# Refining a nanobody against a DUF2218 domain

A glutamate stands out from a strand of this target, a DUF2218 domain-containing protein from Rhodocyclales, with five side chains of the starting nanobody gathered around it. From that complex, we follow mutations chosen by a script, each step building on the best design so far. Nothing here is measured in a lab: both the structures and the effects of the mutations are computed.

Target sequence: MIQLQTRFAAAEPGKMILKLCKHFRHKVPTVFDATRGEVDFQPGRCVLSAEVDAVHVYIEGADNKEIGRMQYVLDDHVRRFLRASTLVLHWSEAQADTTAPRA

Starting nanobody: EVQLVESGGGLVQAGGSLRLSCAASGSISSNNFMGWYRQAPGKQRVVVASITSSGSTMYSNSVKGRFTISRDNAKNTVYLQMNSLKPEDTAVYYCWLWQRPGRNYWGQGTQVTVSS

This is the structural model for those sequences.
């Protein structure tokens, strides 16, 4: 399981999550509220959360192929919705949740 | 922190039903996502269903129409009603609670086995 995270600046993070999730819901199973979204990319999983002036994005996937696909899709959509054609998301390792089930 | 206690798993014949429950306790925000994930032998854990604090839901395509997720916010408990069970639904089912980055929690899992 590969787990990555990124952040991007947004003046209205909740509205950005709404825009992204409403778009993804047409394509893949998606649920969201005013400050959070979960997207099942089939395969791979993404969780969005609103922060002060930013959106946090978490992704998980079984391998680099799943991860790369989600990164590409997220880079593309965030760039379009922010109208920031040169924006590149910078991904880093997400910390493992210590309460997660042990394999 | 947060503890998740799952119940309701077991062995059932194909076409049967089971109801899973998961009670969350500890430091739980009023706005969270809860849900169910499953892991079949040799496979990665995948989403089954998720529900927001406001009651909005998501289902994987493989369970849509057969499974219903619900929650009781006063009890911080999530339920999964599983109907028309199939052998391919056989897996360990994990309860999941997510509050924010770095604050997501998993139960220990409950085995669901569907015999033909």
């Amino acid at each position: 399981m590969i787990q990555l995270q990124t952040r991007f600046a947004a003046a209205e993070p909740g509205k950005m999550i709404l825009k992204l999730c409403k778009h993804f819901r047409h394509k893949v199973p998606t649920v969201f509220d005013a400050t959070r979204g979960e997207v099942d990319f089939q395969p791979g999983r993404c969780v969005l959360s609103a922060e002060v002036d930013a959106v946090h994005v978490y992704i998980e996937g079984a391998d680099n192929k799943e991860i790369g696909r989600m990164q590409y899709v997220l880079d593309d959509h965030v760039r379009r919705f922010l109208r920031a054609s040169t924006l590149v998301l910078h991904w880093s390792e997400a910390q493992a949740d210590t309460t997660a089930p042990r394999a | 922190e947060v503890q998740l206690v799952e119940s309701g798993g077991g062995l059932v014949q194909a076409g049967g039903s089971l109801r899973l429950s998961c009670a969350a306790s500890g430091s739980i925000s009023s706005n969270n996502f809860m849900g169910w994930y499953r892991q079949a032998p040799g496979k990665q854990r995948v989403v089954v269903a998720s529900i927001t604090s406001s009651g909005s839901t998501m289902y994987s395509n493989s369970v849509k129409g057969r499974f219903t997720i619900s929650r009781d916010n006063a009890k911080n408990t999530v339920y999964l009603q599983m109907n028309s069970l199939k052998p391919e639904d056989t897996a360990v089912y994990y309860c999941w609670l997510w509050q924010r980055p770095g604050r997501n929690y998993w139960g220990q899992g409950t085995q669901v086995t569907v015999s033909s």

Residues are numbered sequentially along each chain, with no antibody numbering scheme. The glutamate is the target's E38. The binder's Y37 and S50 hydrogen-bond to it, while its F33, M58 and W96 lie against it.

## F33I

We begin with F to I at position 33, in CDR1. The binder's phenylalanine covers the target's V31, F32, R36, G37 and E38. This mutation is worth a look, because it is predicted to improve binding greatly, and it is kept.

Isoleucine reaches only the target's R36 and G37, but the binder's T52 now rests on target F32, and its W98 hydrogen-bonds to target S49. The smaller side chain may let its neighbors settle closer.

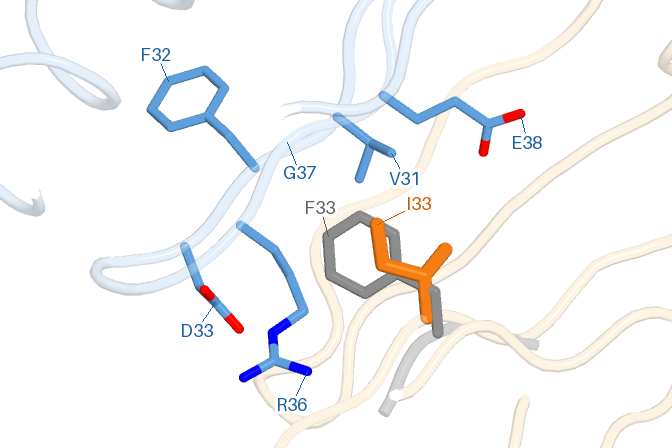
F33I beside target V31, F32, D33 and R36 to E38, with the old side chain gray, the new one orange and the target blue. Only one of the repeated predictions is pictured each time, with dashes for its possible hydrogen bonds; the text counts only contacts that most of the models share.

## T52V and Y59E

Two CDR2 mutations come together: T to V at position 52 and Y to E at position 59. The threonine lies against the target's V31 and F32, and the tyrosine grazes its P29. Once both are in the sequence, predicted affinity is higher, so both are carried forward.

The contacts stay the same. Valine replaces a hydroxyl with a methyl, which plausibly suits two nonpolar partners, though this step cannot divide the credit.

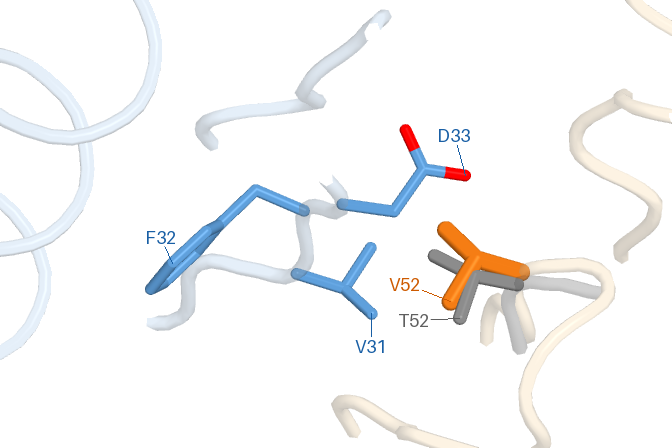
T52V beside target V31, F32 and D33.

## G102R

Next is G to R at position 102, a CDR3 glycine with no lasting target contact. When this is modeled, the complex is strongly destabilized.

No reliable pose emerges, so contacts cannot explain the result. Perhaps the loop, with its present neighbors, needs glycine's flexibility.

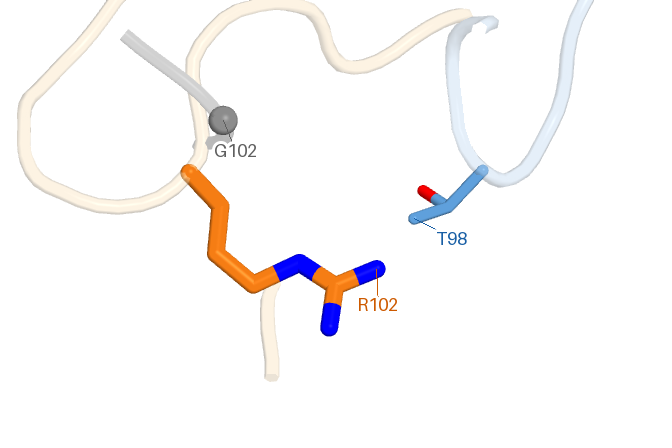
G102R overlaid on the earlier design's pose, near target T98.

## I33F and N104D

This step combines I to F at position 33 with N to D at position 104. The isoleucine touches the target's R36 and the asparagine its D97. Predicted binding strength seems far lower than for the best design so far.

The binder's F33 spreads over target R36, G37 and E38, while its W98 loses target S49 and Y58. The new aspartate shifts from target D97 to T98, possibly because like charges repel.

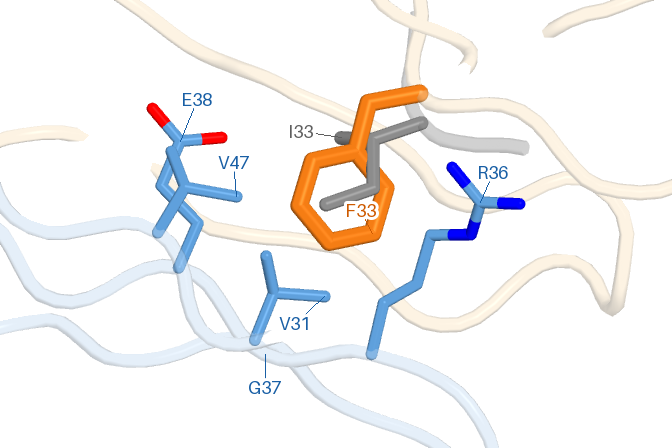
I33F with target V31, R36, G37, E38 and V47.

## I33F

Here I to F at position 33 comes alone, replacing the isoleucine that meets the target's R36. If you make this mutation, predicted binding goes down.

The ring touches more of the target, from V31 to D33 and R36 to E38. Yet the binder's V52 loses target F32, and its W98 again loses S49 and Y58, so the ring may displace useful contacts. The milder drop suggests that D104 added to the previous loss.

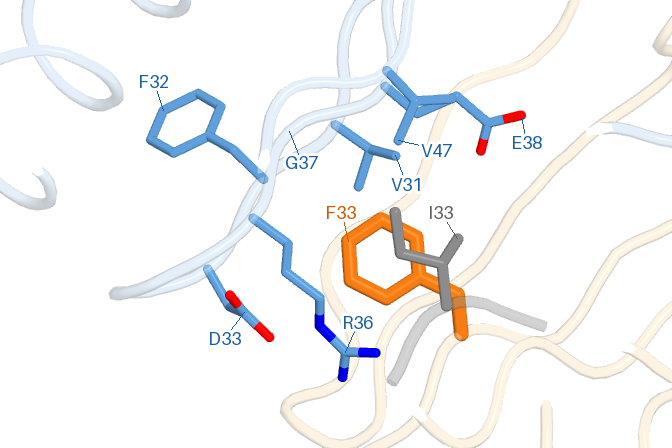
I33F with target V31 to D33, R36 to E38 and V47.

## S50G and S56W

Now we make S to G at position 50 and S to W at position 56. The binder's S50 hydrogen-bonds to target E38, and its S56 skims V31 and F32. The pair merits attention because it is predicted to impair binding severely.

The model cannot place this variant with confidence. Glycine removes the hydroxyl that serves E38 and tryptophan adds much bulk, so either could be responsible.

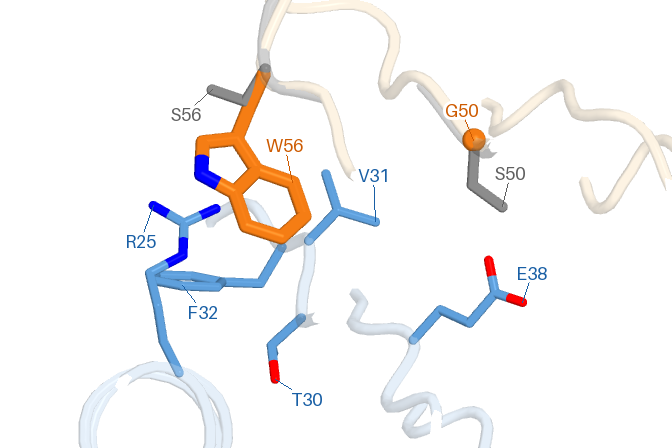
S56W and S50G overlaid on the earlier pose, with target R25, T30, V31, F32 and E38.

## I33L, S50G, V52N and P101L

The mutations are I to L at position 33, S to G at 50, V to N at 52 and P to L at 101. In order, the old residues contact the target's R36, its E38, its V31 and F32, and its S49 and H56. With all four in place, affinity is expected to be much lower.

No dependable pose is found. All three CDRs change, so the cause cannot be singled out.

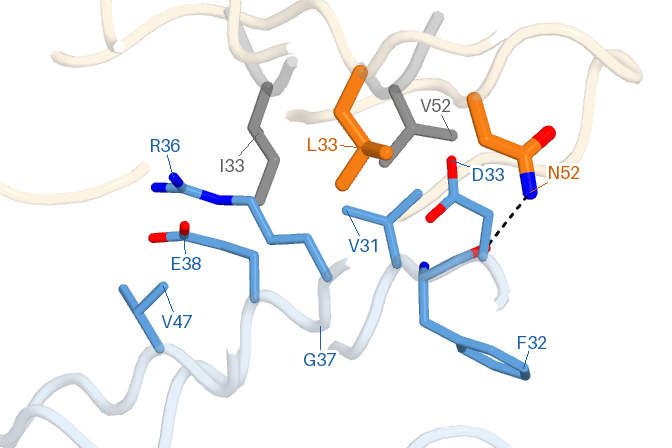
I33L and V52N with target V31 to D33, R36 to E38 and V47.

## V52T

V to T at position 52 restores a hydroxyl where valine meets the target's V31 and F32. When it is modeled, the complex is destabilized.

Threonine keeps both partners, but the backbone of binder N31 loses its hydrogen bond to target R36. Since E59 stays, this step isolates position 52 and supports a nonpolar side chain there.

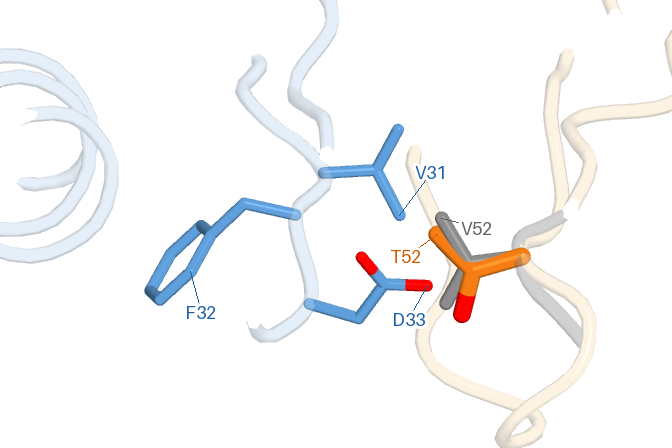
V52T beside target V31, F32 and D33.

## N32S, I33F, S56G and P101F

We make N to S at position 32, I to F at 33, S to G at 56 and P to F at 101. The binder's I33 touches target R36, which its N32 only brushes; its S56 skims V31 and F32, and its P101 sits on S49 and H56. Computed binding strength seems far below that of the best design so far.

The placement is too uncertain to read contacts from. F33 has already cost something alone, and the other mutations may add to that.

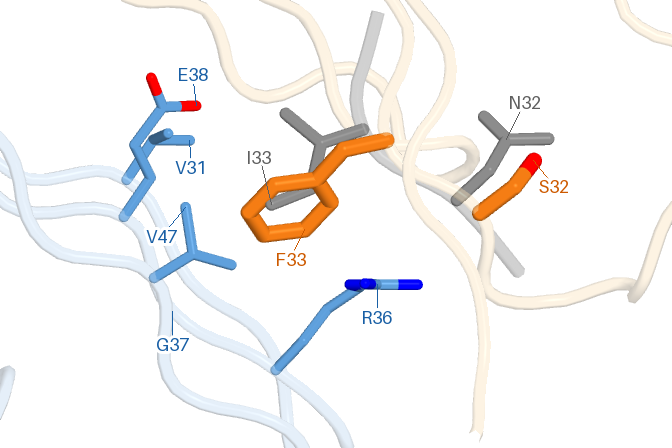
I33F and N32S with target V31, R36 to E38 and V47.

## R100Y

R to Y at position 100 replaces a CDR3 arginine that only grazes the target's R36. If you make it in this binder, predicted binding falls sharply.

The model offers no trustworthy pose, and losing so slight a contact does not explain why. The loop's shape in this background may be involved.

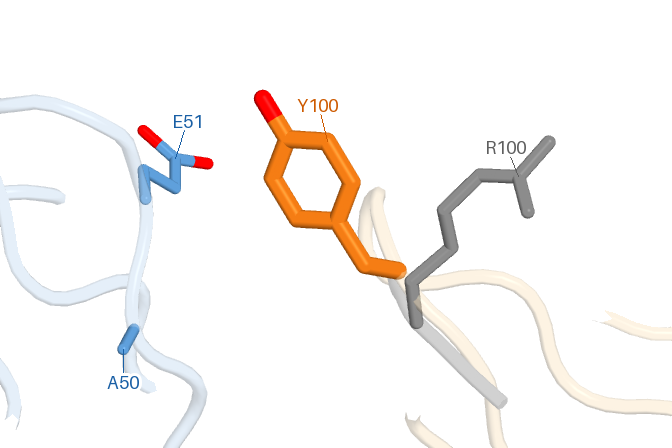
R100Y near target A50 and E51.

## I33P

I to P at position 33 again changes the binder's contact with target R36. This one is instructive because it is predicted to weaken binding greatly.

Proline still touches R36, and binder S53 gains a hydrogen bond to target D33. However, two others disappear: binder N31 to target R36, and binder Y37 to target E38. Proline's constrained backbone may distort CDR1.

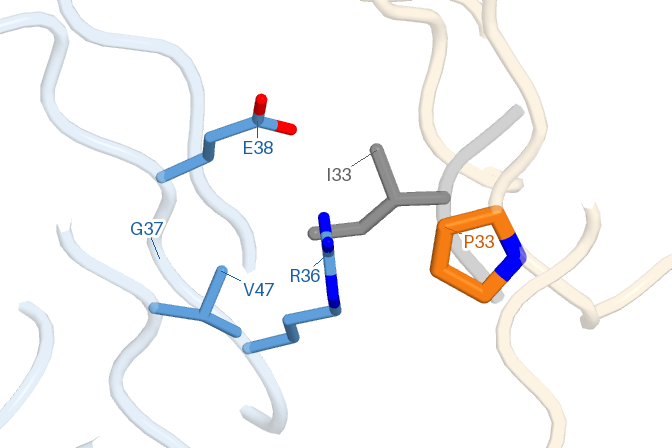
I33P with target R36, G37, E38 and V47.

## W96R and P101T

In CDR3, we make W to R at position 96 and P to T at position 101. The tryptophan lies against the target's E38, and the proline against its S49 and H56. Once both are present, predicted affinity is much lower.

The new arginine forms a salt bridge with target E60 but sits near the positive target R45. The binder's own R45 loses its bridge to E60, and T101 holds no stable contact. The design seems to give up packing merely to exchange one salt bridge for another.

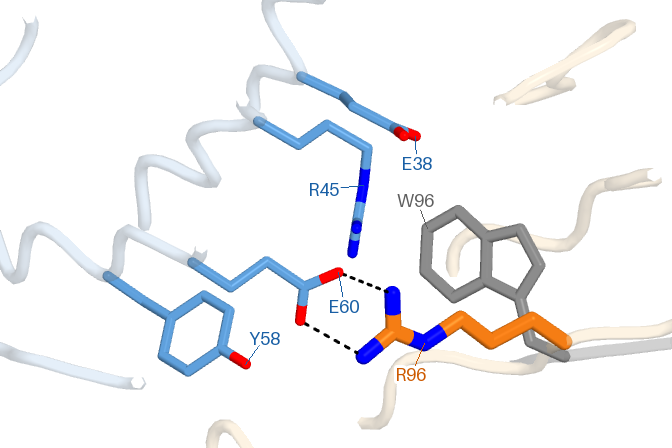
W96R with target E38, R45, Y58 and E60.

## N104H and Y105T

Next come N to H at position 104 and Y to T at position 105. The asparagine rests on the target's D97, and the tyrosine brushes its T98 and T99. Modeling the pair gives a less stable complex.

Histidine hardly reaches D97, threonine finds no regular partner, and binder Y37 loses its hydrogen bond to target E38. A looser hold on the target's tail may contribute.

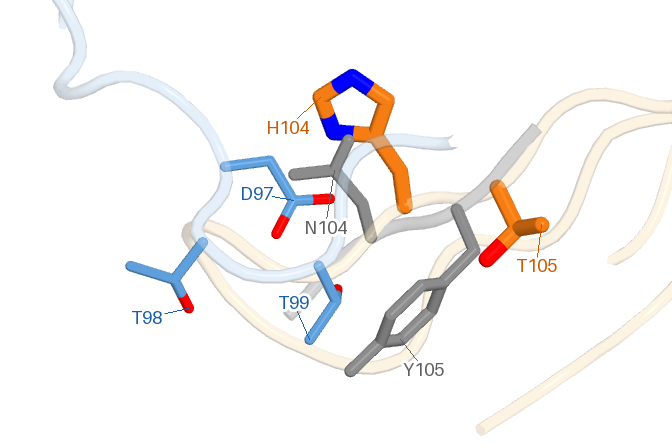
N104H and Y105T near target D97, T98 and T99.

## T57V

T to V at position 57 alters a CDR2 residue in light contact with the target's R25, T30 and V31. Predicted binding strength seems about level with the best design so far, and the mutation is not kept.

Valine makes the same glancing contacts, which suggests that the hydroxyl matters little at this edge.

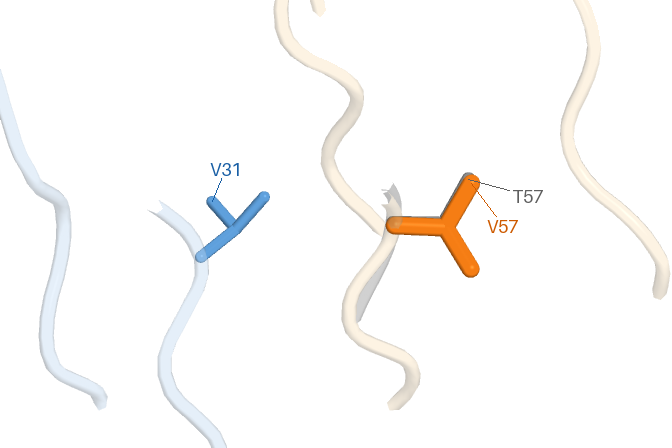
T57V beside target V31.

## M58V, E59I, W96Y and P101Y

This step makes M to V at position 58, E to I at 59, W to Y at 96 and P to Y at 101. The methionine spans the target's P29, T30, V31 and E38, and the glutamate grazes P29. The tryptophan meets target E38, and the proline S49 and H56. If you make all four, predicted binding drops steeply.

No convincing pose results. Shrinking two side chains around target E38 is one possible cause among several.

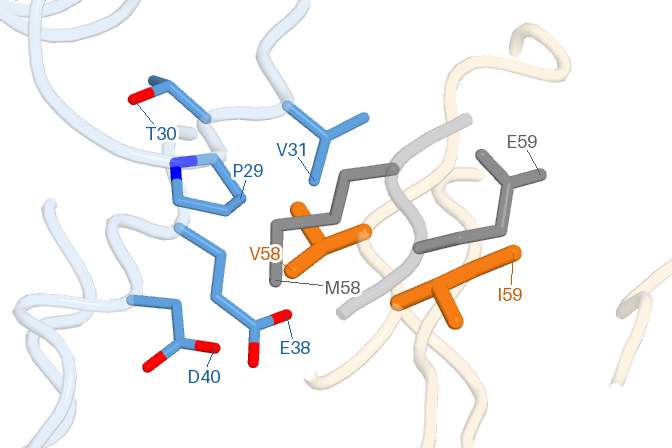
M58V and E59I with target P29, T30, V31, E38 and D40.

## N32E and W98Y

Here we pair N to E at position 32 with W to Y at position 98. The asparagine brushes the target's R36; the tryptophan lies on its V47 and Y58 and hydrogen-bonds to its S49. The pair is worth a look, because it leaves predicted binding about where it was. Neither mutation is carried forward.

E32 makes no lasting contact. Tyrosine keeps V47 and the bond to S49, trading Y58 for R36, so another aromatic hydrogen-bond donor can apparently do the job.

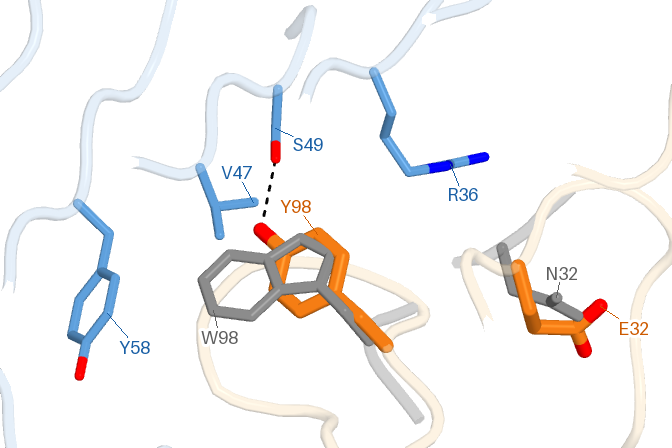
W98Y and N32E with target R36, V47, S49 and Y58.

## I33F, V52T, P101F and N104R

We combine I to F at position 33, V to T at 52, P to F at 101 and N to R at 104. The old residues touch, respectively, the target's R36, its V31 and F32, its S49 and H56, and its D97. Once these are in, affinity is predicted to be far lower.

The new R104 forms a salt bridge with target E38 but approaches target R45. The binder's T52 loosens, F101 has no firm contact, and W98 loses target S49 and Y58. One salt bridge apparently cannot repay these losses.

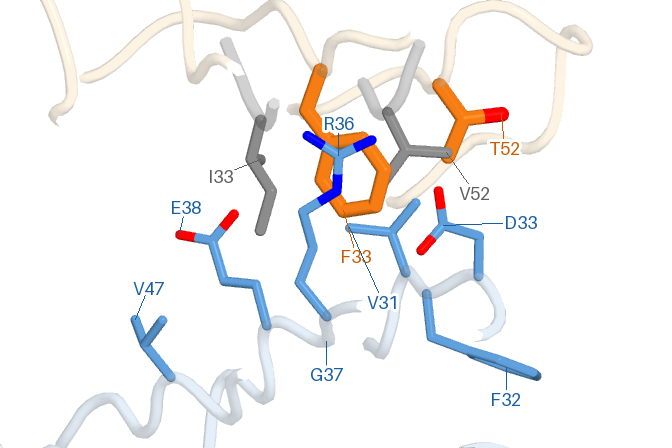
I33F and V52T with target V31 to D33, R36 to E38 and V47.

## W98I

W to I at position 98 replaces the ring that contacts the target's V47, Y58 and S49. In the model, the complex is greatly destabilized.

Of those partners, isoleucine keeps only V47, and binder R45 loses its salt bridge to target E60. Set beside the tyrosine variant, this suggests that the position needs a broad ring, a hydrogen-bond donor, or both.

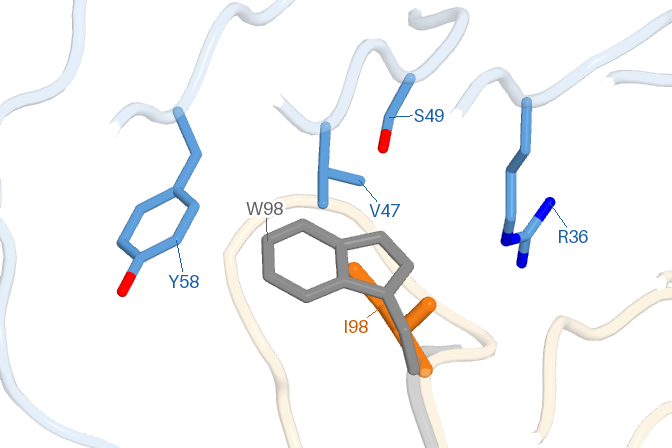
W98I with target R36, V47, S49 and Y58.

## I33F, T57A, R100Y and G102R

The mutations are I to F at position 33, T to A at 57, R to Y at 100 and G to R at 102. The isoleucine touches the target's R36, the threonine skims its R25, T30 and V31, the arginine grazes its R36, and the glycine has no steady partner. Predicted binding strength seems higher than for the best design so far, and all four are kept.

The pose shifts. The binder's Y100 lies against target T35, A50 and E51. Its R102 contacts target S49 and H56 and forms a salt bridge with E51, despite the nearby positive R7. Its F33 covers target F32, R36 and E38, while A57 just reaches V31. The binder's Y37 releases target E38, and its R45 hydrogen-bonds to the backbone of target T99.

Three of these mutations lowered predicted binding alone. They probably fit together in the shifted pose, but none can take individual credit.

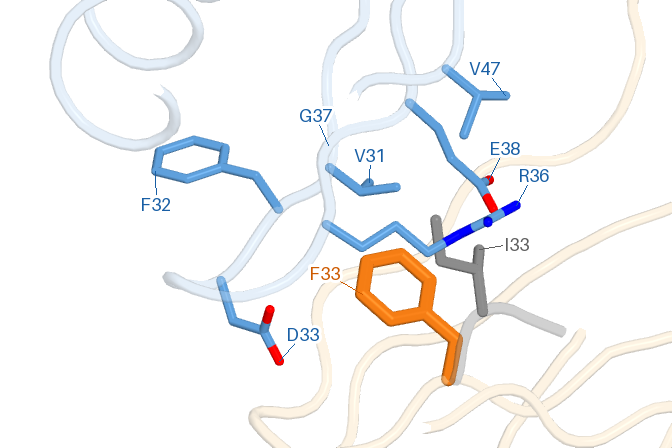
I33F with target V31 to D33, R36 to E38 and V47.

## The resulting design

That variant is the best overall, with a confidently modeled interface and far better predicted binding than the start. It carries T52V, T57A, Y59E, R100Y and G102R, with position 33 back to phenylalanine.

Final nanobody: EVQLVESGGGLVQAGGSLRLSCAASGSISSNNFMGWYRQAPGKQRVVVASIVSSGSAMESNSVKGRFTISRDNAKNTVYLQMNSLKPEDTAVYYCWLWQYPRRNYWGQGTQVTVSS

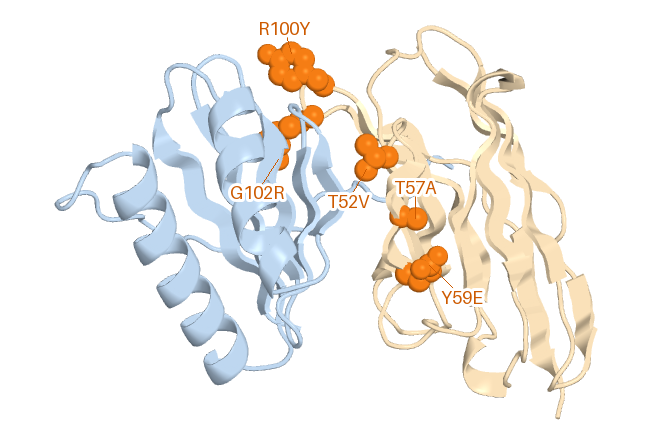
The final complex, with the target pale blue, the binder pale orange and side chains that differ from the start as orange spheres.

## What this target wants

Along the target's P29 to F32, the predictions favor nonpolar side chains: valine at binder position 52, with methionine retained at 58. The binder's S50 keeps its hydrogen bond to target E38, and both variants lacking it fare badly, though each has other mutations. At binder position 98, the models favor an aromatic residue able to donate a hydrogen bond, facing target S49. Binder N104 and W106 hold the target's tail from D97 to T99.

Other preferences depend on the pose. Isoleucine is favored at binder position 33 with the original CDR3, while phenylalanine is accommodated alongside A57, Y100 and R102, when the last two engage target E51.

The predictions argue against proline at binder position 33, isoleucine at 98, an acid at 104 beside target D97, and Y100 or R102 introduced alone. They also counsel caution with replacing P101 or bringing a new arginine near target R45, although these are tested only in combinations.